The target is a DUF1579 domain-containing protein from Nocardia.

Target sequence: MAAQLVELGVLVGTWEVNSPQFPGPPGRTVVEWLADGAYLLLRDTVPEPGPSGTWVIGADDDEQGLTVLHHDERGVSRVYRSAFGGGHWRVWRDAPGFSQRFTATLDETGTTLRGAWETSADGARWEHDFDLIYRRIG

Starting nanobody, numbered sequentially along the chain: QVQLVESGGGLVQPGGSLRLSCAASRSLSSNNDMGWYRQAPGKERESVASHEWGDRIKYADSVKGRFTISRDNAKNTVYLQMNSLKPEDTAVYYCTTTFNPGVFGSWGQGTQVTVSS

Every structure and binding outcome here comes from prediction, not measurement.

The first mutant, N100S+G105P, edits the binder's CDR3. Asn100 hydrogen-bonds to target Arg74 and Arg78 and rests on Phe98, while Gly105 grazes target Phe22, Pro49 and Gly50. In this binder, the pair sharply reduces predicted binding, so the starting design remains the baseline. No reliable pose emerges, and the two edits cannot be separated here.

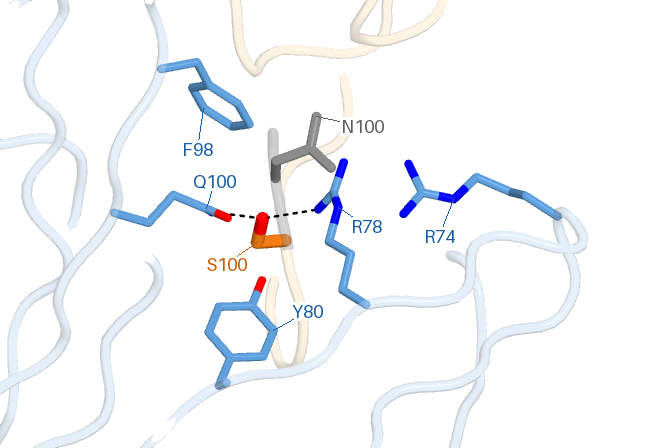
N100S with target Arg74, Arg78 and Phe98, showing the old side chain in gray, the new in orange and the target in blue. Throughout, dashed lines are the polar contacts of just the one model drawn; some don't hold up in repeat predictions, and the text doesn't count them.

F104G removes a binder ring that touches target Val17, Asn18, Ser19, Phe22, Gly27 and Pro47. In this model, the edit appears to leave the binder worse at binding the target. The pose is uncertain, but glycine probably leaves that broad surface uncovered.

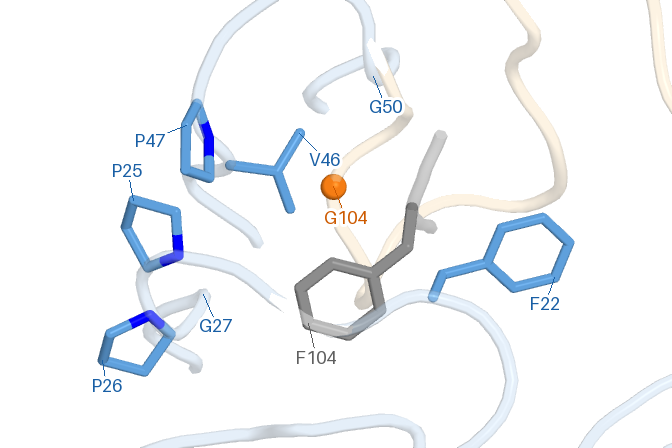
F104G with target Phe22, Gly27 and Pro47.

V103P+G105P+S106Y replaces Val103, which contacts target Leu132, along with Gly105 and Ser106, both beside target Phe22. Compared with the baseline, this mutant shows a large loss of predicted affinity. It cannot be placed with confidence; two new prolines may overconstrain this version of the loop.

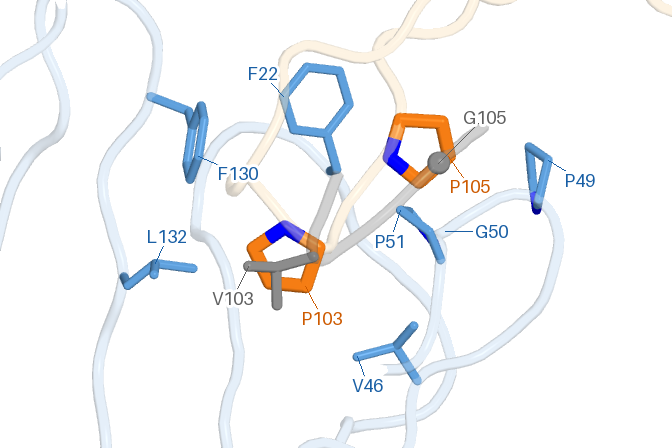
V103P+G105P with target Phe22, Pro49 and Leu132.

G105P alone changes the glycine that skims target Phe22, Pro49 and Gly50. Its computed effect on binding is strongly detrimental, again with no dependable pose. Proline restricts the backbone, so this loop may need a shape that glycine allows. This edit could by itself account for both earlier losses that included it.

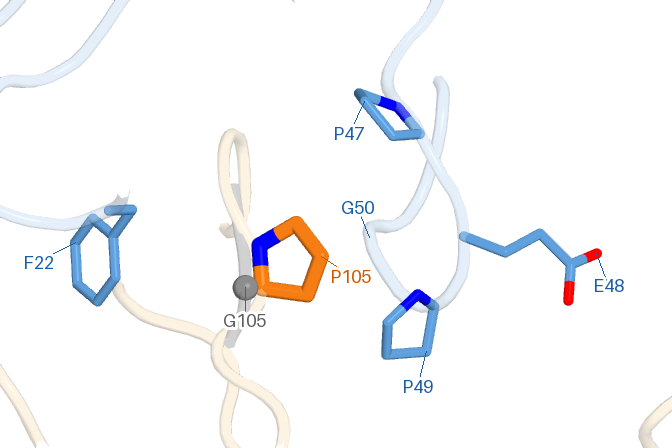
G105P with target Phe22, Pro49 and Gly50.

T98M+V103P+F104G changes Thr98, which lies against target Pro49 and Pro51, together with Val103 on target Leu132 and the broadly packed Phe104. With these edits, predicted binding improves, and the mutant becomes the baseline.

The pose shifts. Met98 keeps target Pro49, and Pro103 covers target Val17, Asn18, Ser19 and Pro26, partly taking over from the lost ring, which may explain why Gly104 is now acceptable. Binder Asn100 trades its bonds to the target arginines for one to the backbone of target Pro51. The gain belongs to the combination.

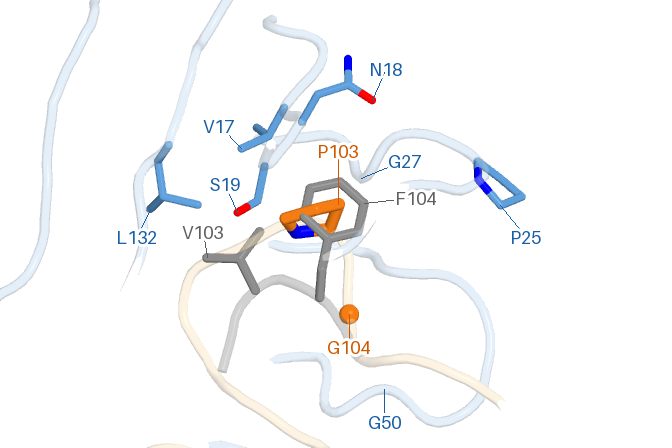
V103P+F104G with target Val17, Asn18 and Ser19, the old binder laid onto the new pose.

N32R+T96I+G104M alters Asn32 in CDR1, loosely beside target Phe22, Asp129 and Phe130; Thr96, on target Pro49; and Gly104, which brushes target Phe22, Val46 and Gly50. Swap these in and the nanobody ends up a weaker predicted binder. Arg32 forms a salt bridge with target Asp129, Ile96 keeps target Pro49, and both Arg32 and Met104 meet target Phe22. Losses elsewhere, including Asn100's bond to target Pro51, may outweigh these additions.

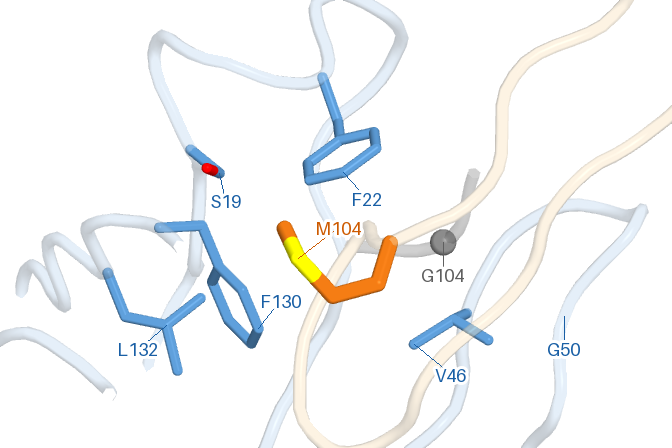
G104M with target Phe22, Val46 and Gly50.

N32D+S106G changes the same Asn32 and trims Ser106, now only grazing target Phe22 and Pro49. In this binder, the pair reduces modelled binding. Asp32 sits close to target Asp129, and Asn100 again loses its bond to target Pro51. Repulsion between the two acids is a plausible cause, though S106G may contribute.

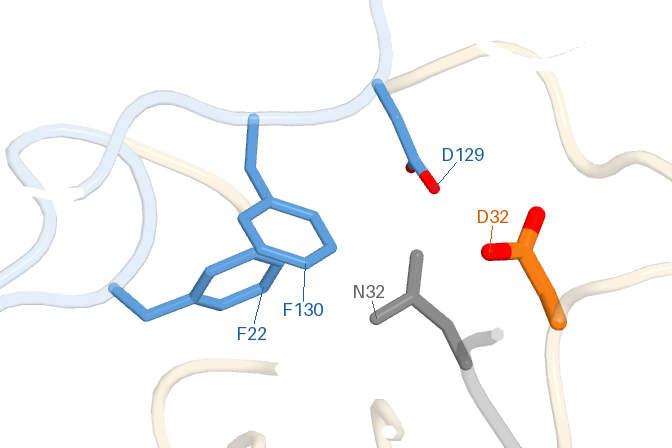
N32D with target Phe22, Asp129 and Phe130.

D33E+G105L+S106T lengthens Asp33, the salt-bridge partner of target Arg74, and enlarges two residues lightly touching target Phe22 and Pro49. In the model, these edits appear to leave the binder far worse at binding. Without a trustworthy pose, the contacts offer no explanation.

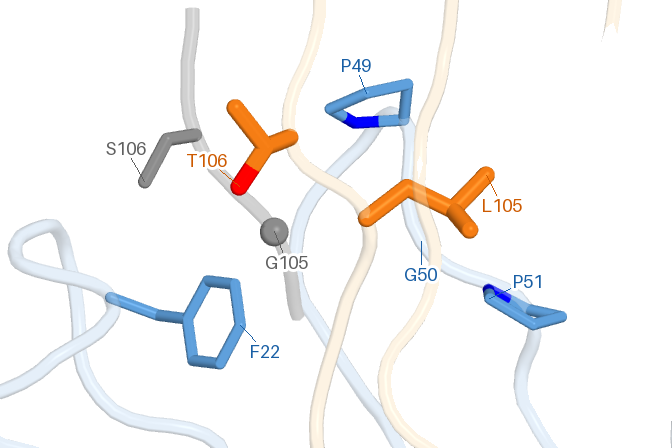
G105L+S106T with target Phe22, Pro49 and Gly50.

F99Y+N100S edits Phe99, which sits against target Phe22 and Phe130, and Asn100, which bonds to target Pro51 and touches His70 and Asp72. Relative to the baseline, the mutant shows a loss of predicted affinity. Tyr99 keeps both aromatic partners, while Ser100 hydrogen-bonds to target Asp72 instead. Binder Pro103 leaves target Val17 and Pro26 for Leu132, suggesting a less favorably seated loop.

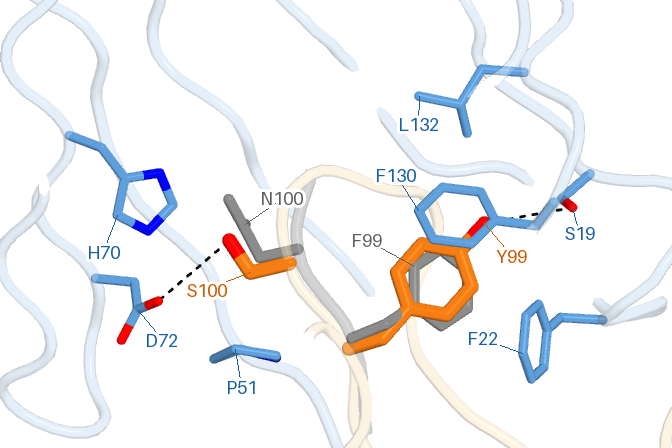
F99Y+N100S with target Phe22, Pro51, Asp72 and Phe130.

M98V+N100S+P103L replaces Met98 on target Pro49, Asn100 at target Pro51, and Pro103 on target Val17 through Ser19 and Pro26. The predicted effect on binding is severely detrimental. No convincing pose is found; changing these contact points together may undo the loop's fit.

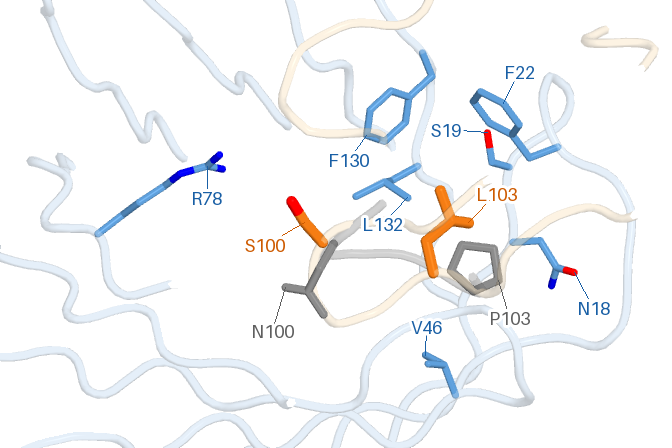
N100S+P103L with target Asn18, Ser19 and Arg78.

N100D puts a charge on the residue that bonds to the backbone of target Pro51 and lies by His70 and Asp72. With this edit, modelled binding weakens. Asp100 forms salt bridges with target Arg74 and Arg78 and reaches Phe98 and Gln100, but gives up its former partners. Binder Pro101 also loses target Trp55, and Pro103 loses target Asn18. The charge pairing may draw the loop away from a better overall fit.

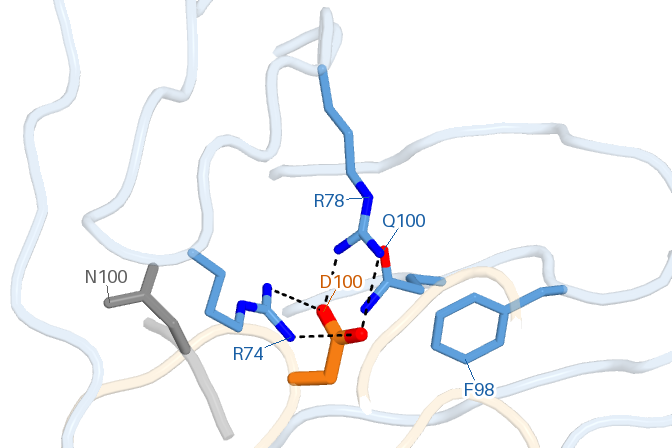
N100D with target Arg74, Arg78, Phe98 and Gln100, the old binder laid onto the new pose.

G104N adds a polar side chain where glycine brushes target Phe22, Val46 and Gly50. Swap it in and the binder is predicted to end up much weaker. Asn104 hydrogen-bonds to the backbone of target Pro25, but Asn100 leaves target Pro51 and Pro103 leaves target Val17. As in the mutant carrying Met104, a side chain here seems to unsettle the rearranged loop.

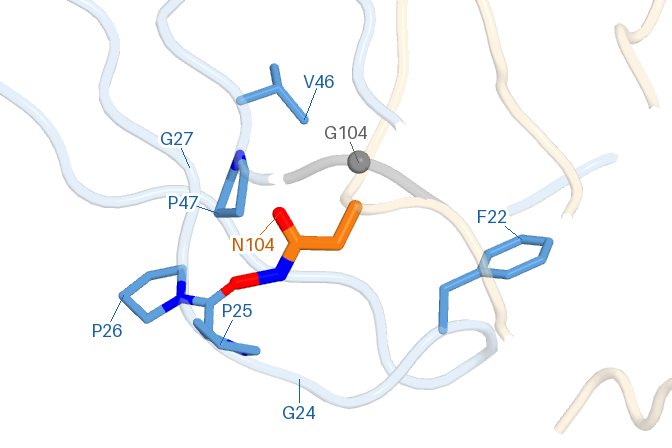
G104N with target Phe22, Pro25 and Val46.

G105P is now made beside Pro103 and Gly104, with Gly105 still skimming target Phe22, Pro49 and Gly50. In this binder, the edit boosts predicted binding and joins the baseline. Pro105 presses against target Pro49 and Gly50, and binder Leu28 and Thr97 gain target Phe22, although Arg26 loses its salt bridge to target Asp129. The same edit was very costly in the starting design, so proline's rigidity probably suits the remodelled loop but not the original one.

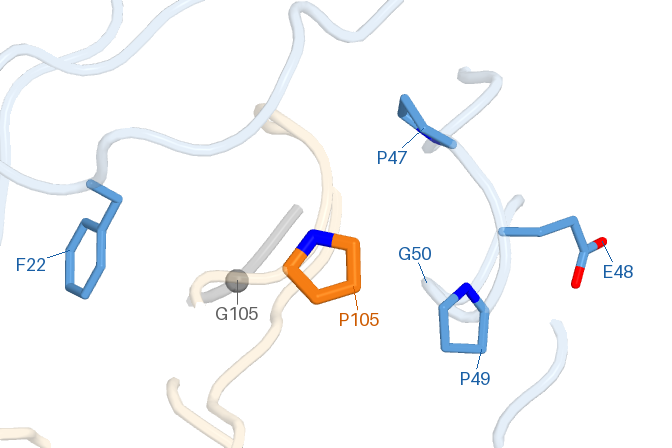
G105P with target Pro47, Pro49 and Gly50.

S30N+S106Y changes Ser30, which rests on target Phe98, and Ser106, in faint contact with target Phe22, Pro23 and Gly24. In this model, the pair appears to leave binding no better or worse, and the baseline stays. Asn30 keeps target Phe98, and Tyr106 lies against target Phe22 and Pro23. Contacts elsewhere are both gained and lost, and may roughly cancel.

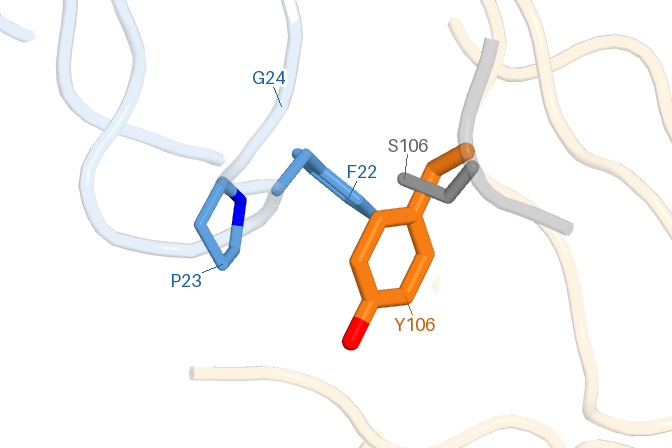
S106Y with target Phe22, Pro23 and Gly24.

N32V+R56Y+G102M replaces Asn32, now against target Phe22; Arg56 in CDR2, bonded to the backbone of target Arg74; and Gly102, just touching target Val17, Gly27, Val46 and Leu132. Against the baseline, the mutant shows a large drop in computed affinity. Val32 and Met102 both contact target Phe22, but Tyr56 has no lasting partner, and binder Asn31 loses hydrogen bonds to target Gln100 and Asp129. Lost polar contacts or added bulk in the loop could be responsible.

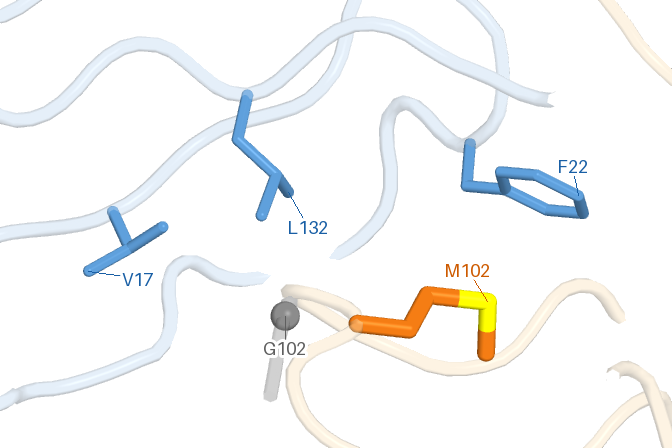
G102M with target Val17, Phe22 and Leu132.

G54D+S106Y edits Gly54 in CDR2, which has no consistent target contact, and Ser106, at the edge of target Phe22, Pro23 and Gly24. The predicted effect on binding is favorable, and both edits enter the baseline. Tyr106 again covers target Phe22 and Pro23, binder Asn100 and Pro101 gain target His70, and Pro101 also gains target Trp117. Asp54 finds no stable partner, so its contacts do not explain why this pair outperforms S30N+S106Y, and neither edit can be credited alone.

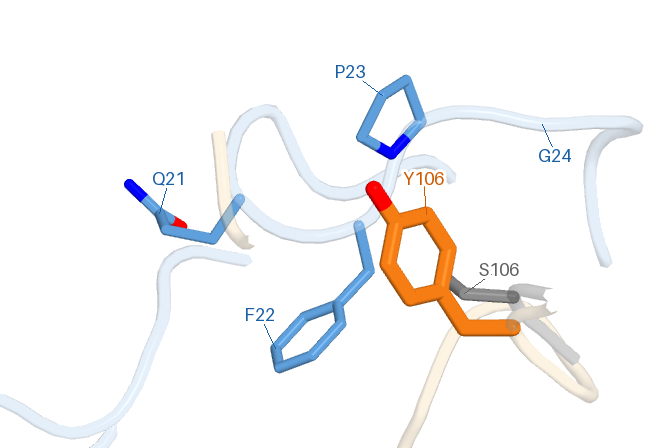
S106Y with target Gln21, Phe22 and Pro23.

R26K+S29W+D33Q edits CDR1, where Arg26 and Ser29 hydrogen-bond to target Asp129 and Asp33 leans on target Arg74. With these edits, predicted binding weakens. Lys26 and Gln33 keep their predecessors' contacts, but Trp29 makes no steady one, and binder Asn100 and Pro101 lose target His70. The missing serine bond and looser CDR3 packing may both matter.

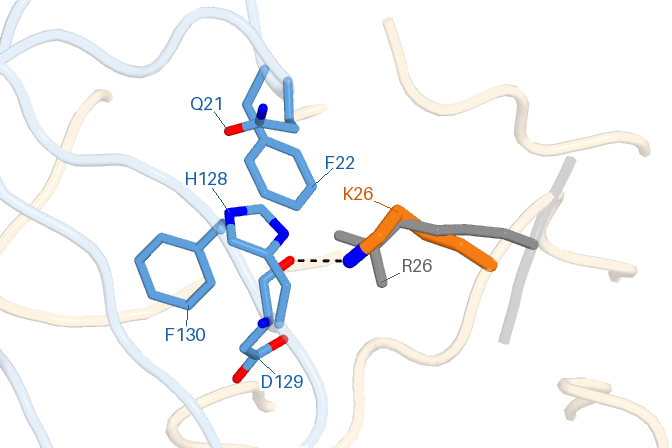
R26K with target His128, Asp129 and Phe130.

The best design overall carries G54D+T98M+V103P+F104G+G105P+S106Y. It is predicted to bind far better than the starting nanobody, with a confidently modelled interface.

Final sequence: QVQLVESGGGLVQPGGSLRLSCAASRSLSSNNDMGWYRQAPGKERESVASHEWDDRIKYADSVKGRFTISRDNAKNTVYLQMNSLKPEDTAVYYCTTMFNPGPGPYWGQGTQVTVSS

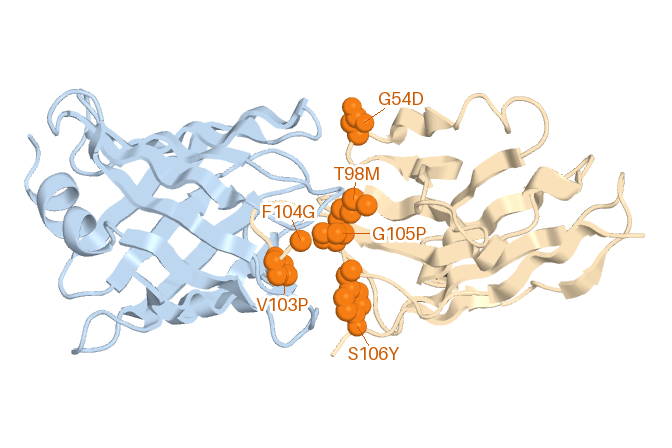
The whole final complex, with the target pale blue, the binder pale orange and side chains that differ from the start as orange spheres.

The predictions favor a binder whose CDR3 fits nonpolar side chains against the target's prolines and aromatic rings. Met98, Pro105 and the framework residues Tyr37 and Trp107 gather around target Pro49. Aromatic Phe99 and Tyr106 meet target Phe22, helped by Val2, Leu28 and Thr97. Pro101 sits against target Trp55, His70 and Trp117, while Pro103 covers target Asn18 and Ser19.

Among polar contacts, they favor a neutral asparagine at binder position 100, bonded to the backbone of target Pro51. They also favor keeping the CDR1 hydrogen bonds, from Arg26 and Ser29 to target Asp129 and from Asn31 to target Arg74 and Arg78.

The predictions argue against aspartate at binder position 100 and against a side chain at 104 once the loop has shifted. Less certainly, since these edits came with others, they disfavor serine at 100, charge at 32 and bulk at 29 or 102. Above all, they favor treating Met98, Pro103, Gly104 and Pro105 as a set: F104G and G105P each lower predicted binding in the starting loop, yet both belong to the best design.